An antibody Fv against the Thoeris protein ThsB

The starting design is an antibody Fv that sits across a helical face and neighboring loops of ThsB, a TIR-like domain protein of the Thoeris system. The heavy chain supplies much of the interface through CDR-H2 and CDR-H3, and the light chain joins in through CDR-L1 and CDR-L3.

Target: MNWNYTPYSKTNNKHKVFISYYHKDDSYYRERFESLFGHLFINTSVKPGDIDTDDSDEYIKRLIQEGYISGASIIVVLIGAKTYCRKHVDWEISAALNKKVGGYSGLVGLLLPTHPDYDRNEYHTSLVPDRLQDNIKSGYAVFKDWSYDENDIKKWVEKAFQARIGNADKIDNSREQFKYNRCE

Starting design: VH: QVQLQQSGPRLVRPSQTLSLTCAISGDSISADNIDWSWIRQSPSRGLEWLGRTQYVAQWVNEYAVSVKSRITVNPDTSRNQFTLQLNSVTPEDTALYYCARSVFVDKSIYFDYWGQGTLVTVSS VL: QSALTQPASVSGSPGQSITISCTGTSSNGRLADFVTWYQQHPDKAPKVLLYYVSKRPSGVSSRFSGSKSGNTASLTISGLQAEDQADYHCSSELGKDLQVFGGGTKLTVL

Predicted complex (target, then binder):
């Protein structure tokens, strides 16, 4: 909760950002995000072996109780080619969009260069996580292509942060959590 | 030893397509944490990164903003090589073209092996 | 316009130390954080000297060192030798493209 914090100050307090990604395919971009932008935020993510359960309710509960999501003002979803079908990504988004201490998290989706729709005028809704798509449709999520420019990243995270305050009524977390991965 | 061997024509007419090939020996084009770039050098612009191809669960390409509407970089795994195509060239595309391997090590990317260079002149 | 500015030339005498600067634009205050240095002799491809400001790949002489202050990275060559006469390029990762290069610096050894 407290990272050298003054609640109503204009001082440069860093947002706490949870990064959701498919560990097998997209670890390269998770590492690039940390390398390029890690100084801007207090970043966290679930690593292989950190939460050892196949139960969605227990996974979400541990995300909150063990400090991954609690107090996180933002979730950033790194969207590779198979991210849409990964159950742990779905559960992580669901956890961030639950009401918790500090309110809901802002939601940012970044299409990675590995995604088929990267750098296109349009995208296939079936190739992004369903829960993220629900919030793109409602207008709650910030949805952008990956950028190497830290000014873009700062701007998008800030927009998502303000949305958690001003657009909380647009959050759509009504979808059932995935029970299984929906691709190999 | 990793070696990058370039081939392709050295003279291209304006409005045509510049095509170059880079053959890789001593490494696999699909190796982890490795990507394959094209870089050019001219007196007026110095070194310019143009684009890369990379295998991260699948083949992906990234291109410099200045050329992205005209450039294609293609991997060829069967021949362990990659190509550059730059469409609609003008005399401003005259440059010494390099292919290069880049590595992601210790949070940074750098080019550790370069081809021999191919001077391509765009002239009518 | 390169996002990285280097002096066009520098010179030094054998045995001296010289420094080559690489400065990012004011609009991107972190360009120096990811600077890589390359040495390029005439008619040869560039060769990496330092990456991530100060890290030295295996086989690169300890006479080459790197540092940064603010948005300026510096390459220092100590014990200057005739074979150090070359062009020196900096690059960084935090531009609009995957990589952006400085304009290059010609080092003359007098």
């Amino acid at each position: 909760m407290n990272w050298n914090y003054t609640p109503y100050s204009k001082t440069n307090n860093k947002h706490k950002v949870f990064i959701s990604y498919y560990h097998k395919d997209d670890s390269y971009y998770r590492e690039r995000f940390e390398s390029l932008f890690g100084h801007l935020f207090i970043n966290t993510s679930v690593k292989p072996g950190d939460i050892d359960t196949d139960d969605s309710d227990e996974y979400i509960k541990r995300l909150i109780q063990e400090g991954y999501i609690s107090g996180a003002s933002i979730i950033v979803v790194l969207i590779g080619a198979k991210t849409y079908c990964r159950k742990h990504v779905d559960w992580e988004i669901s956890a961030a969009l639950n009401k918790k201490v500090g309110g809901y998290s802002g939601l940012v989706g970044l299409l990675l260069p590995t995604h088929p729709d990267y750098d296109r005028n349009e995208y296939h809704t079936s190739l992004v996580p369903d829960r993220l798509q629900d919030n793109i449709k409602s207008g709650y999520a910030v949805f952008k292509d990956w950028s190497y420019d830290e000014n873009d990243i700062k701007k998008w995270v800030e927009k998502a942060f303000q949305a958690r305050i001003g657009n909380a009524d647009k959050i759509d977390n009504s979808r059932e959590q995935f029970k299984y991965n929906r691709c190999e | 030893q990793v070696q990058l061997q370039q081939s392709g024509p050295r003279l291209v007419r304006p409005s045509q397509t510049l095509s170059l090939t880079c053959a890789i020996s001593g490494d696999s084009i699909s190796a982890d944490n490795i990507d394959w770039s094209w870089i050019r050098q001219s007196p007026s612009r110095g070194l310019e990164w143009l684009g890369r191809t990379q295998y991260v669960a699948q083949w992906v390409n990234e291109y410099a903003v200045s050329v992205k509407s005209r450039i294609t970089v293609n991997p060829d795994t069967s021949r362990n090589q990659f190509t550059l195509q730059l469409n609609s060239v003008t005399p401003e595309d005259t440059a010494l073209y390099y292919c290069a391997r880049s590595v992601f090590v210790d949070k940074s990317i750098y080019f550790d092996y370069w081809g021999q260079g191919t001077l391509v002149t765009v002239s009518s | 316009q390169s996002a990285l500015t280097q002096p066009a030339s520098v010179s030094g005498s054998p045995g001296q130390s010289i420094t080559i600067s690489c400065t990012g634009t004011s609009s991107n205050g972190r360009l120096a954080d990811f600077v890589t240095w390359y040495q390029q002799h005439p008619d040869k491809a560039p060769k990496v000297l330092l990456y991530y400001v100060s890290k030295r790949p295996s086989g690169v002489s300890s006479r080459f060192s790197g540092s940064k202050s603010g948005n300026t990275a510096s390459l220092t060559i100590s014990g200057l030798q005739a074979e150090d006469q070359a062009d020196y390029h900096c690059s960084s990762e935090l531009g609009k493209d995957l990589q952006v290069f400085g304009g290059g610096t010609k080092l003359t050894v007098l």

Nothing here is measured: the structures are predicted, and every effect on binding is a model's judgment of the interface. Numbering is sequential along each chain. Antibody residues are marked heavy or light, and all others belong to the target. Each mutant is compared with the baseline, the best design so far, and its replacements are carried forward only if it becomes the new baseline.

We begin with heavy Q54Y and heavy F104R. The glutamine hydrogen-bonds to target Y28 and rests against it, while the phenylalanine lies across Y28, E31 and R32. This mutant underperforms badly in silico, and the model cannot place it reliably. Trading an aromatic ring for a positive charge beside R32 is a plausible cause, but the bulkier tyrosine could also contribute.

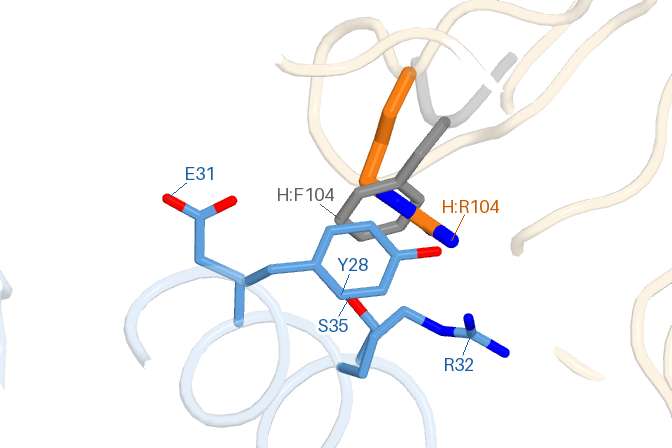
Heavy F104R, with the old side chain in gray, the new one in orange, and target Y28, E31, R32 and S35 in blue. The close-ups each come from a single predicted structure, whose polar contacts are dashed; some don't hold up in repeat predictions, and the text doesn't count them.

The next mutant pairs heavy R52Y with heavy V56I. The arginine hydrogen-bonds to target Y28 and Y148, and the valine touches T114. Predicted binding is about the same. The tyrosine only grazes Y29 and Y148, while the isoleucine settles against Y28 and Y29, so new packing may offset the lost hydrogen bonds.

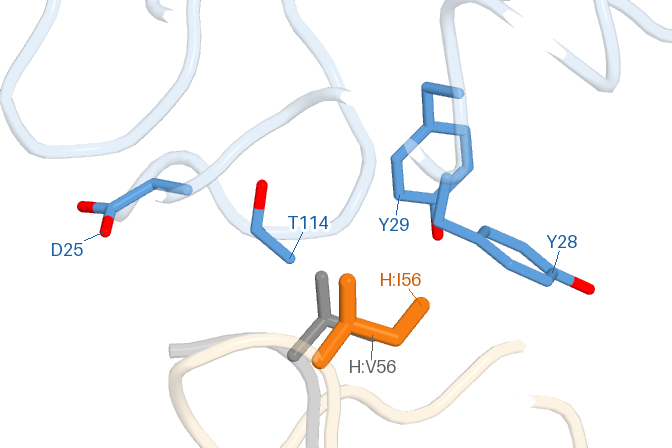
Heavy V56I with target D25, Y28, Y29 and T114.

Light R30T replaces an arginine that hydrogen-bonds to target H39 and the L36 backbone, lies against H39 and E150, and forms a salt bridge with E150. By the model, the mutant is far less likely to bind. No dependable pose emerges, but threonine presumably lacks both the reach and the charge for these contacts.

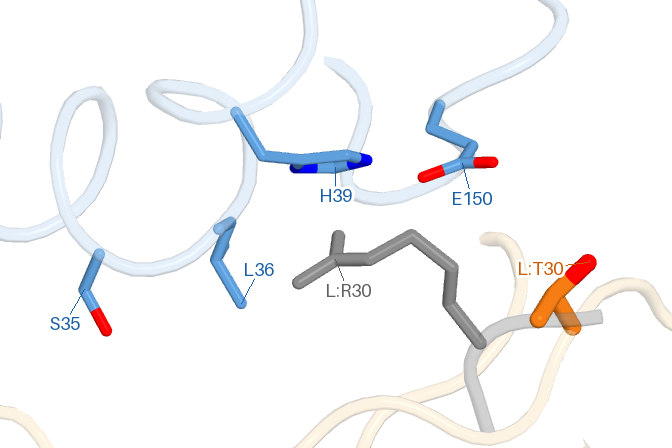
Light R30T laid onto the baseline's pose, with target S35, L36, H39 and E150.

In CDR-H1, heavy N33Y replaces an asparagine that only brushes target Y28. The mutant outperforms the baseline by a wide margin in silico and takes its place. The tyrosine packs against Y28 and E31 and hydrogen-bonds to E31, suggesting that a larger side chain reaches an underused part of the helix. Elsewhere, heavy V56 gains packing with Y29 and heavy Q58 with T114, while heavy R52 loses its bond to Y28 and light L94 leaves L36.

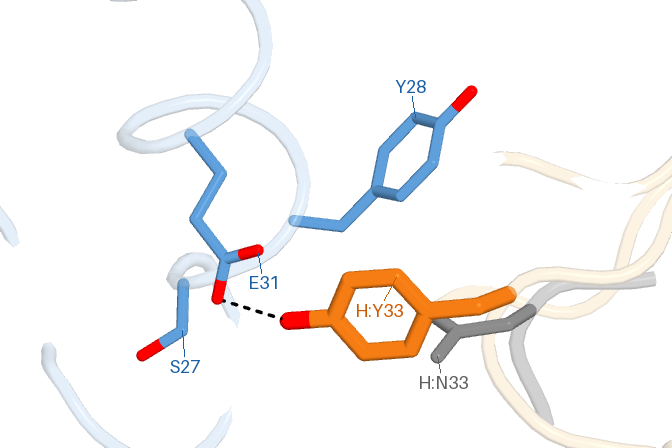
Heavy N33Y with target S27, Y28 and E31.

Light Q99I changes a CDR-L3 glutamine with no consistent target contact. The mutant is expected to be a weaker binder. Isoleucine makes no consistent contact either, so the interface contacts do not explain the result.

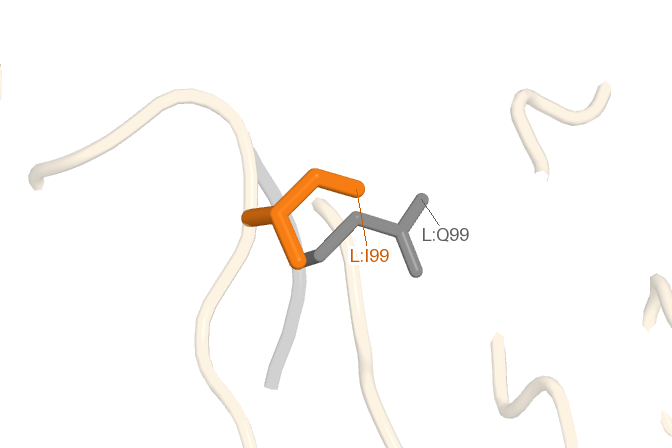
Light Q99I, with no target residue near enough to draw.

Heavy A57S adds a hydroxyl to an alanine that rests on target D25. The replacement is computed to be unfavorable. Serine still touches D25, and heavy V56 gains contact with T114, so the contacts offer no clear reason. Partly burying a polar group may carry a cost.

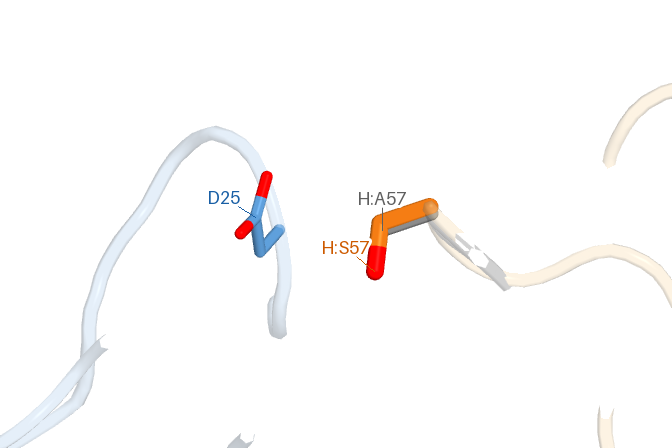
Heavy A57S beside target D25.

Now take heavy Q54L with light F34Y. The glutamine packs and hydrogen-bonds with target Y28, and the phenylalanine leans on S35. In silico, the mutant is level with the baseline. Leucine keeps the packing without the bond, while tyrosine stays on S35 and adds a hydrogen bond to its backbone. The changes may cancel, or both may matter little.

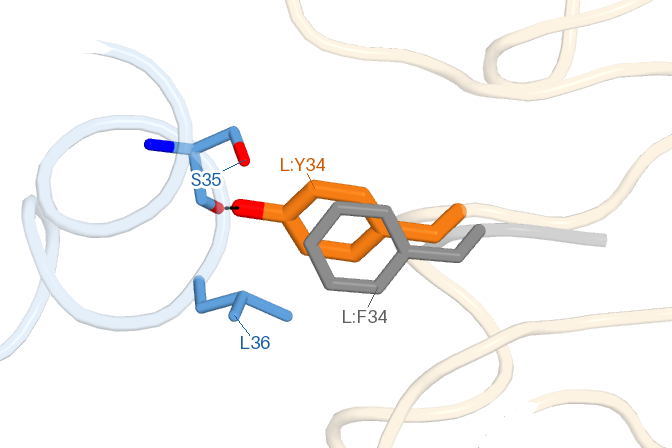
Light F34Y with target S35 and L36.

Heavy Y33R comes together with heavy D35L. The tyrosine lies against target Y28 and E31 and hydrogen-bonds to E31, whereas the aspartate has no regular partner on the target. The pair is predicted to stabilize the complex, and this mutant becomes the baseline. Arginine keeps the Y28 packing and forms a salt bridge with E31, leucine just reaches Y28, and heavy Q54 loses its hydrogen bond. The gain could come from the salt bridge or from removing an acid near Y28; this mutant alone cannot say which.

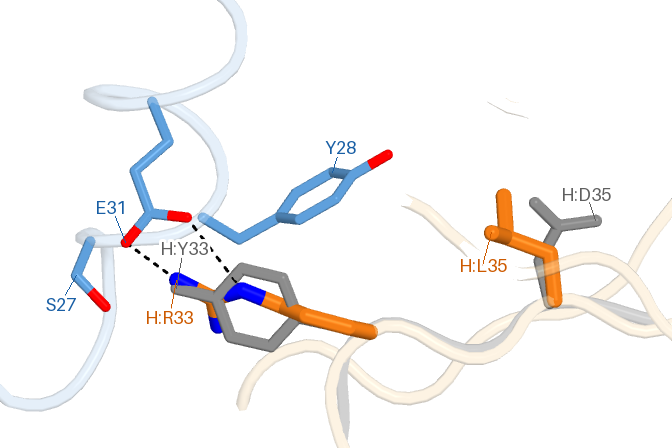
Heavy Y33R and heavy D35L with target S27, Y28 and E31.

Light F34Q replaces a ring that now only skims target S35. Expected binding hardly moves. Glutamine hydrogen-bonds to the S35 backbone, while light R30 loses its packing against E150, perhaps an even trade.

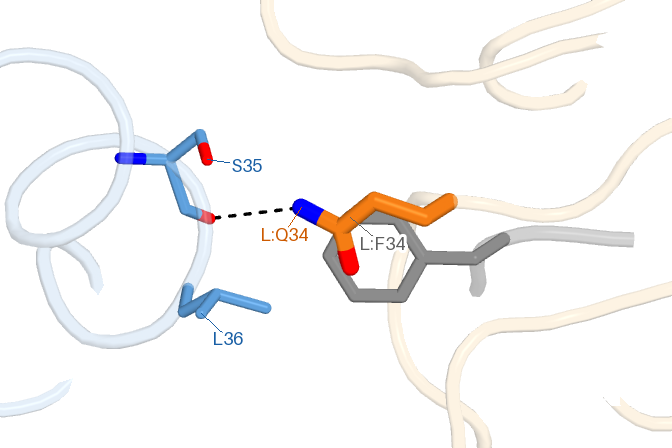
Light F34Q with target S35 and L36.

In CDR-H3, heavy K107S and heavy I109T shorten two side chains. The lysine rests on target S35 and bonds to it through its own backbone, and the isoleucine lies against R32. The mutant is expected to be a much weaker binder. The backbone bond survives, but serine loses the packing, threonine scarcely meets R32, and heavy F104 comes away from S35. Side-chain coverage of this helix seems important, though neither replacement can be singled out.

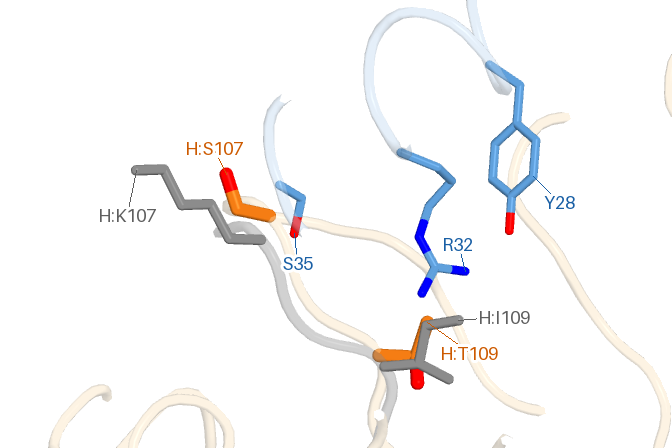
Heavy K107S and heavy I109T with target Y28, R32 and S35.

Consider heavy V60I with light F34L. The valine sits on target P113 and T114, and the phenylalanine lightly touches S35. By the model, binding is about as likely as before. Isoleucine keeps only T114, and leucine grazes S35 and L36. Hydrogen bonds return from heavy Q54 to Y28 and from heavy Q58 to the T114 backbone. Both sites appear to accommodate a modest hydrophobic swap.

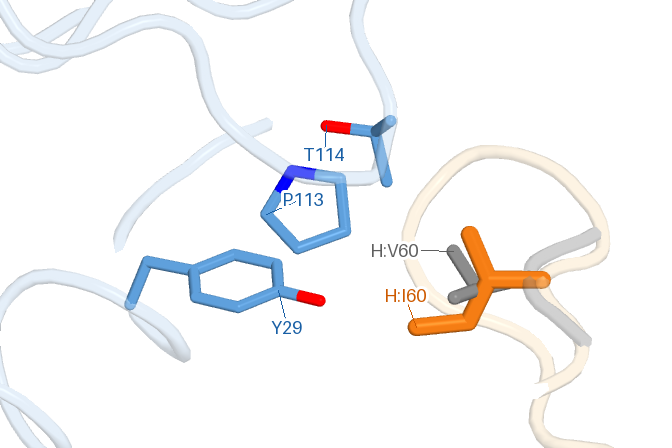
Heavy V60I with target Y29, P113 and T114.

Light F34W and light E93F replace that same phenylalanine near S35 and a glutamate that forms a salt bridge with target R32. The combination is computed to be roughly neutral. Tryptophan hydrogen-bonds to S35 and packs against S35 and L36, and the new phenylalanine meets L36 and Y148. This aromatic contact may compensate for the lost salt bridge and for packing lost by heavy I109 on R32 and by light R30 on H39 and E150.

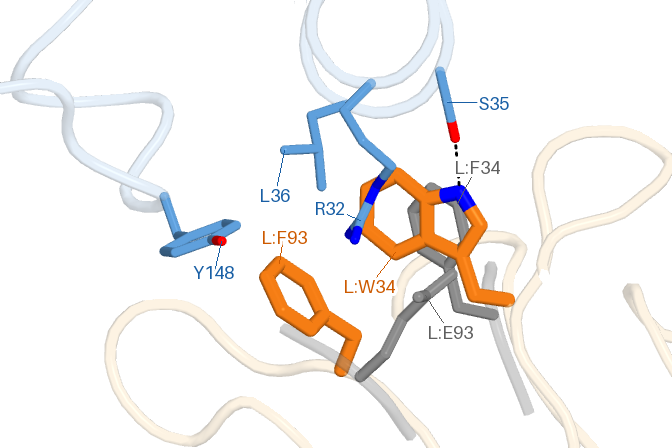
Light F34W and light E93F with target R32, S35, L36 and Y148.

Heavy Q58T is paired with light L98A. The glutamine lies against target A81 and T114, and the leucine against Y148. This mutant underperforms in silico. Threonine keeps T114 but loses A81, and alanine still touches Y148. Heavy R33 loses its packing with Y28, as does heavy F104 with S35. Thinner packing may outweigh the gains, which are hydrogen bonds from heavy R52 to Y148 and heavy Q54 to Y28, plus contact between light L94 and L36.

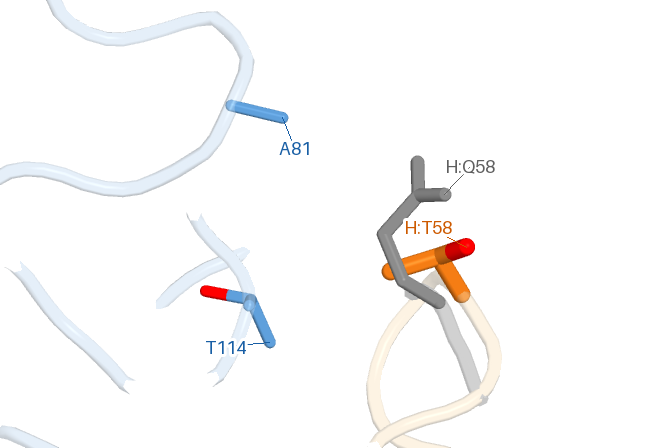
Heavy Q58T with target A81 and T114.

Light E93K reverses the charge of the glutamate paired with target R32. It is predicted to destabilize the complex severely, leaving no trustworthy pose. Since phenylalanine is tolerated here, at least alongside light F34W, repulsion from R32 is a likelier explanation than loss of the salt bridge alone.

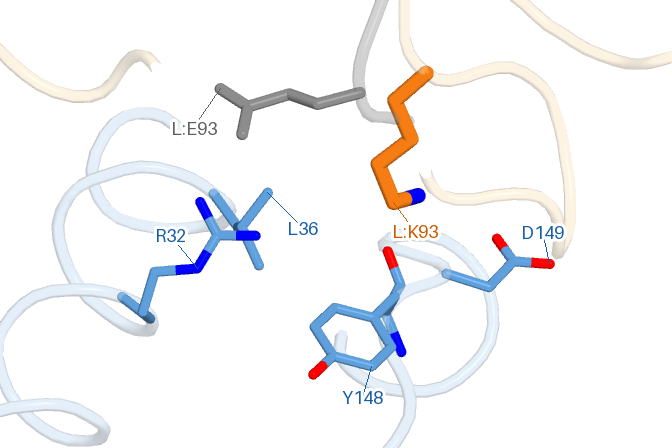
Light E93K laid onto the baseline's pose, with target R32, L36, Y148 and D149.

Heavy R33H and heavy Q58N replace the arginine that spans target Y28 and E31 and the glutamine on A81 and T114. The mutant roughly matches the baseline in silico. Histidine packs against Y28 and hydrogen-bonds to E31, asparagine touches T114 and bonds to its backbone, and heavy Q54 regains its bond to Y28. A hydrogen bond to E31 seems to serve about as well as a salt bridge.

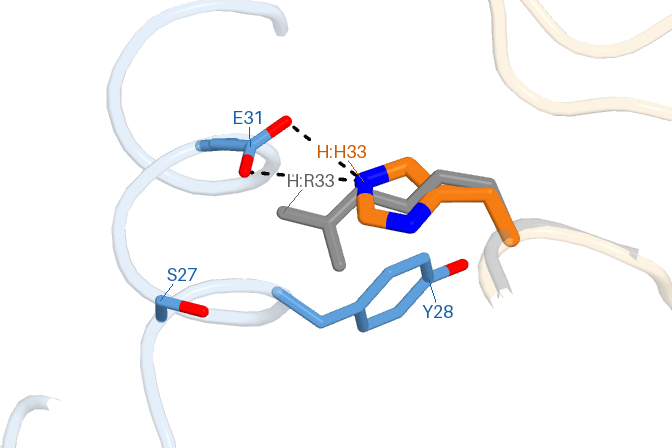
Heavy R33H with target S27, Y28 and E31.

Heavy R33Y removes the same arginine, with its Y28 packing and E31 salt bridge, while heavy L35 stays in place. Predicted binding is essentially unchanged. Tyrosine again lies against Y28 and E31 and hydrogen-bonds to E31. Because the two side chains perform alike here, the earlier gain from heavy Y33R with heavy D35L probably owes more to the leucine.

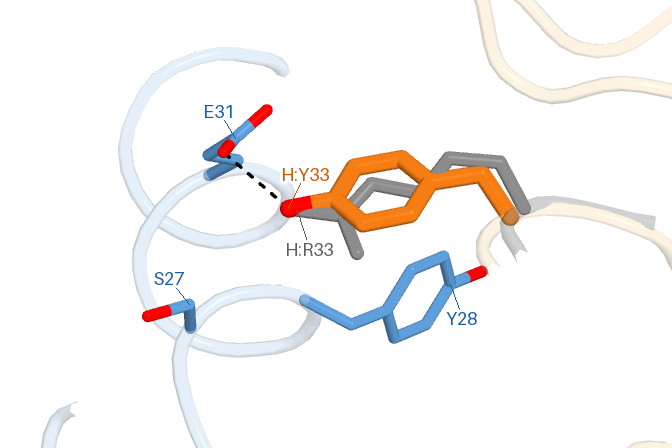
Heavy R33Y with target S27, Y28 and E31.

The best design overall carries heavy N33R and heavy D35L. It far outperforms the starting design in silico, and its interface is predicted with confidence.

Final design: VH: QVQLQQSGPRLVRPSQTLSLTCAISGDSISADRILWSWIRQSPSRGLEWLGRTQYVAQWVNEYAVSVKSRITVNPDTSRNQFTLQLNSVTPEDTALYYCARSVFVDKSIYFDYWGQGTLVTVSS VL: QSALTQPASVSGSPGQSITISCTGTSSNGRLADFVTWYQQHPDKAPKVLLYYVSKRPSGVSSRFSGSKSGNTASLTISGLQAEDQADYHCSSELGKDLQVFGGGTKLTVL

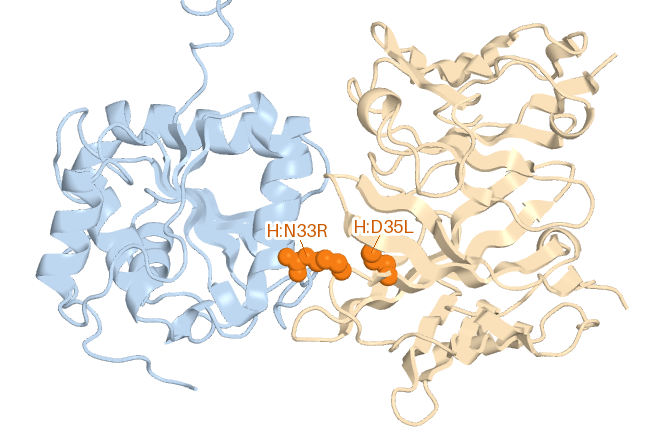
The final complex, with the target in pale blue, the antibody in pale orange, and heavy R33 and heavy L35 as orange spheres.

The predictions favor a binder that closely covers the target helix from Y28 to S35. Heavy position 33 wants a sizable side chain that can lie on Y28 and make a polar contact with E31, as arginine, tyrosine and histidine do. At heavy position 35, leucine appears preferable to aspartate despite little direct contact. Heavy F104, heavy K107 and heavy I109 supply aromatic and aliphatic packing that seems worth keeping, though the evidence comes from paired replacements.

On the light chain, the predictions favor arginine at position 30, reaching target L36, H39 and E150, and glutamate at position 93 opposite R32, with phenylalanine an alternative alongside light W34. Light position 34 accepts varied side chains. The changes to avoid are new positive charge near R32, shortening light R30, trimming the CDR-H3 packing pair, and shrinking heavy Q58 and light L98 together. The model also prefers alanine to serine at heavy position 57 and glutamine to isoleucine at light position 99, for reasons the contacts do not reveal.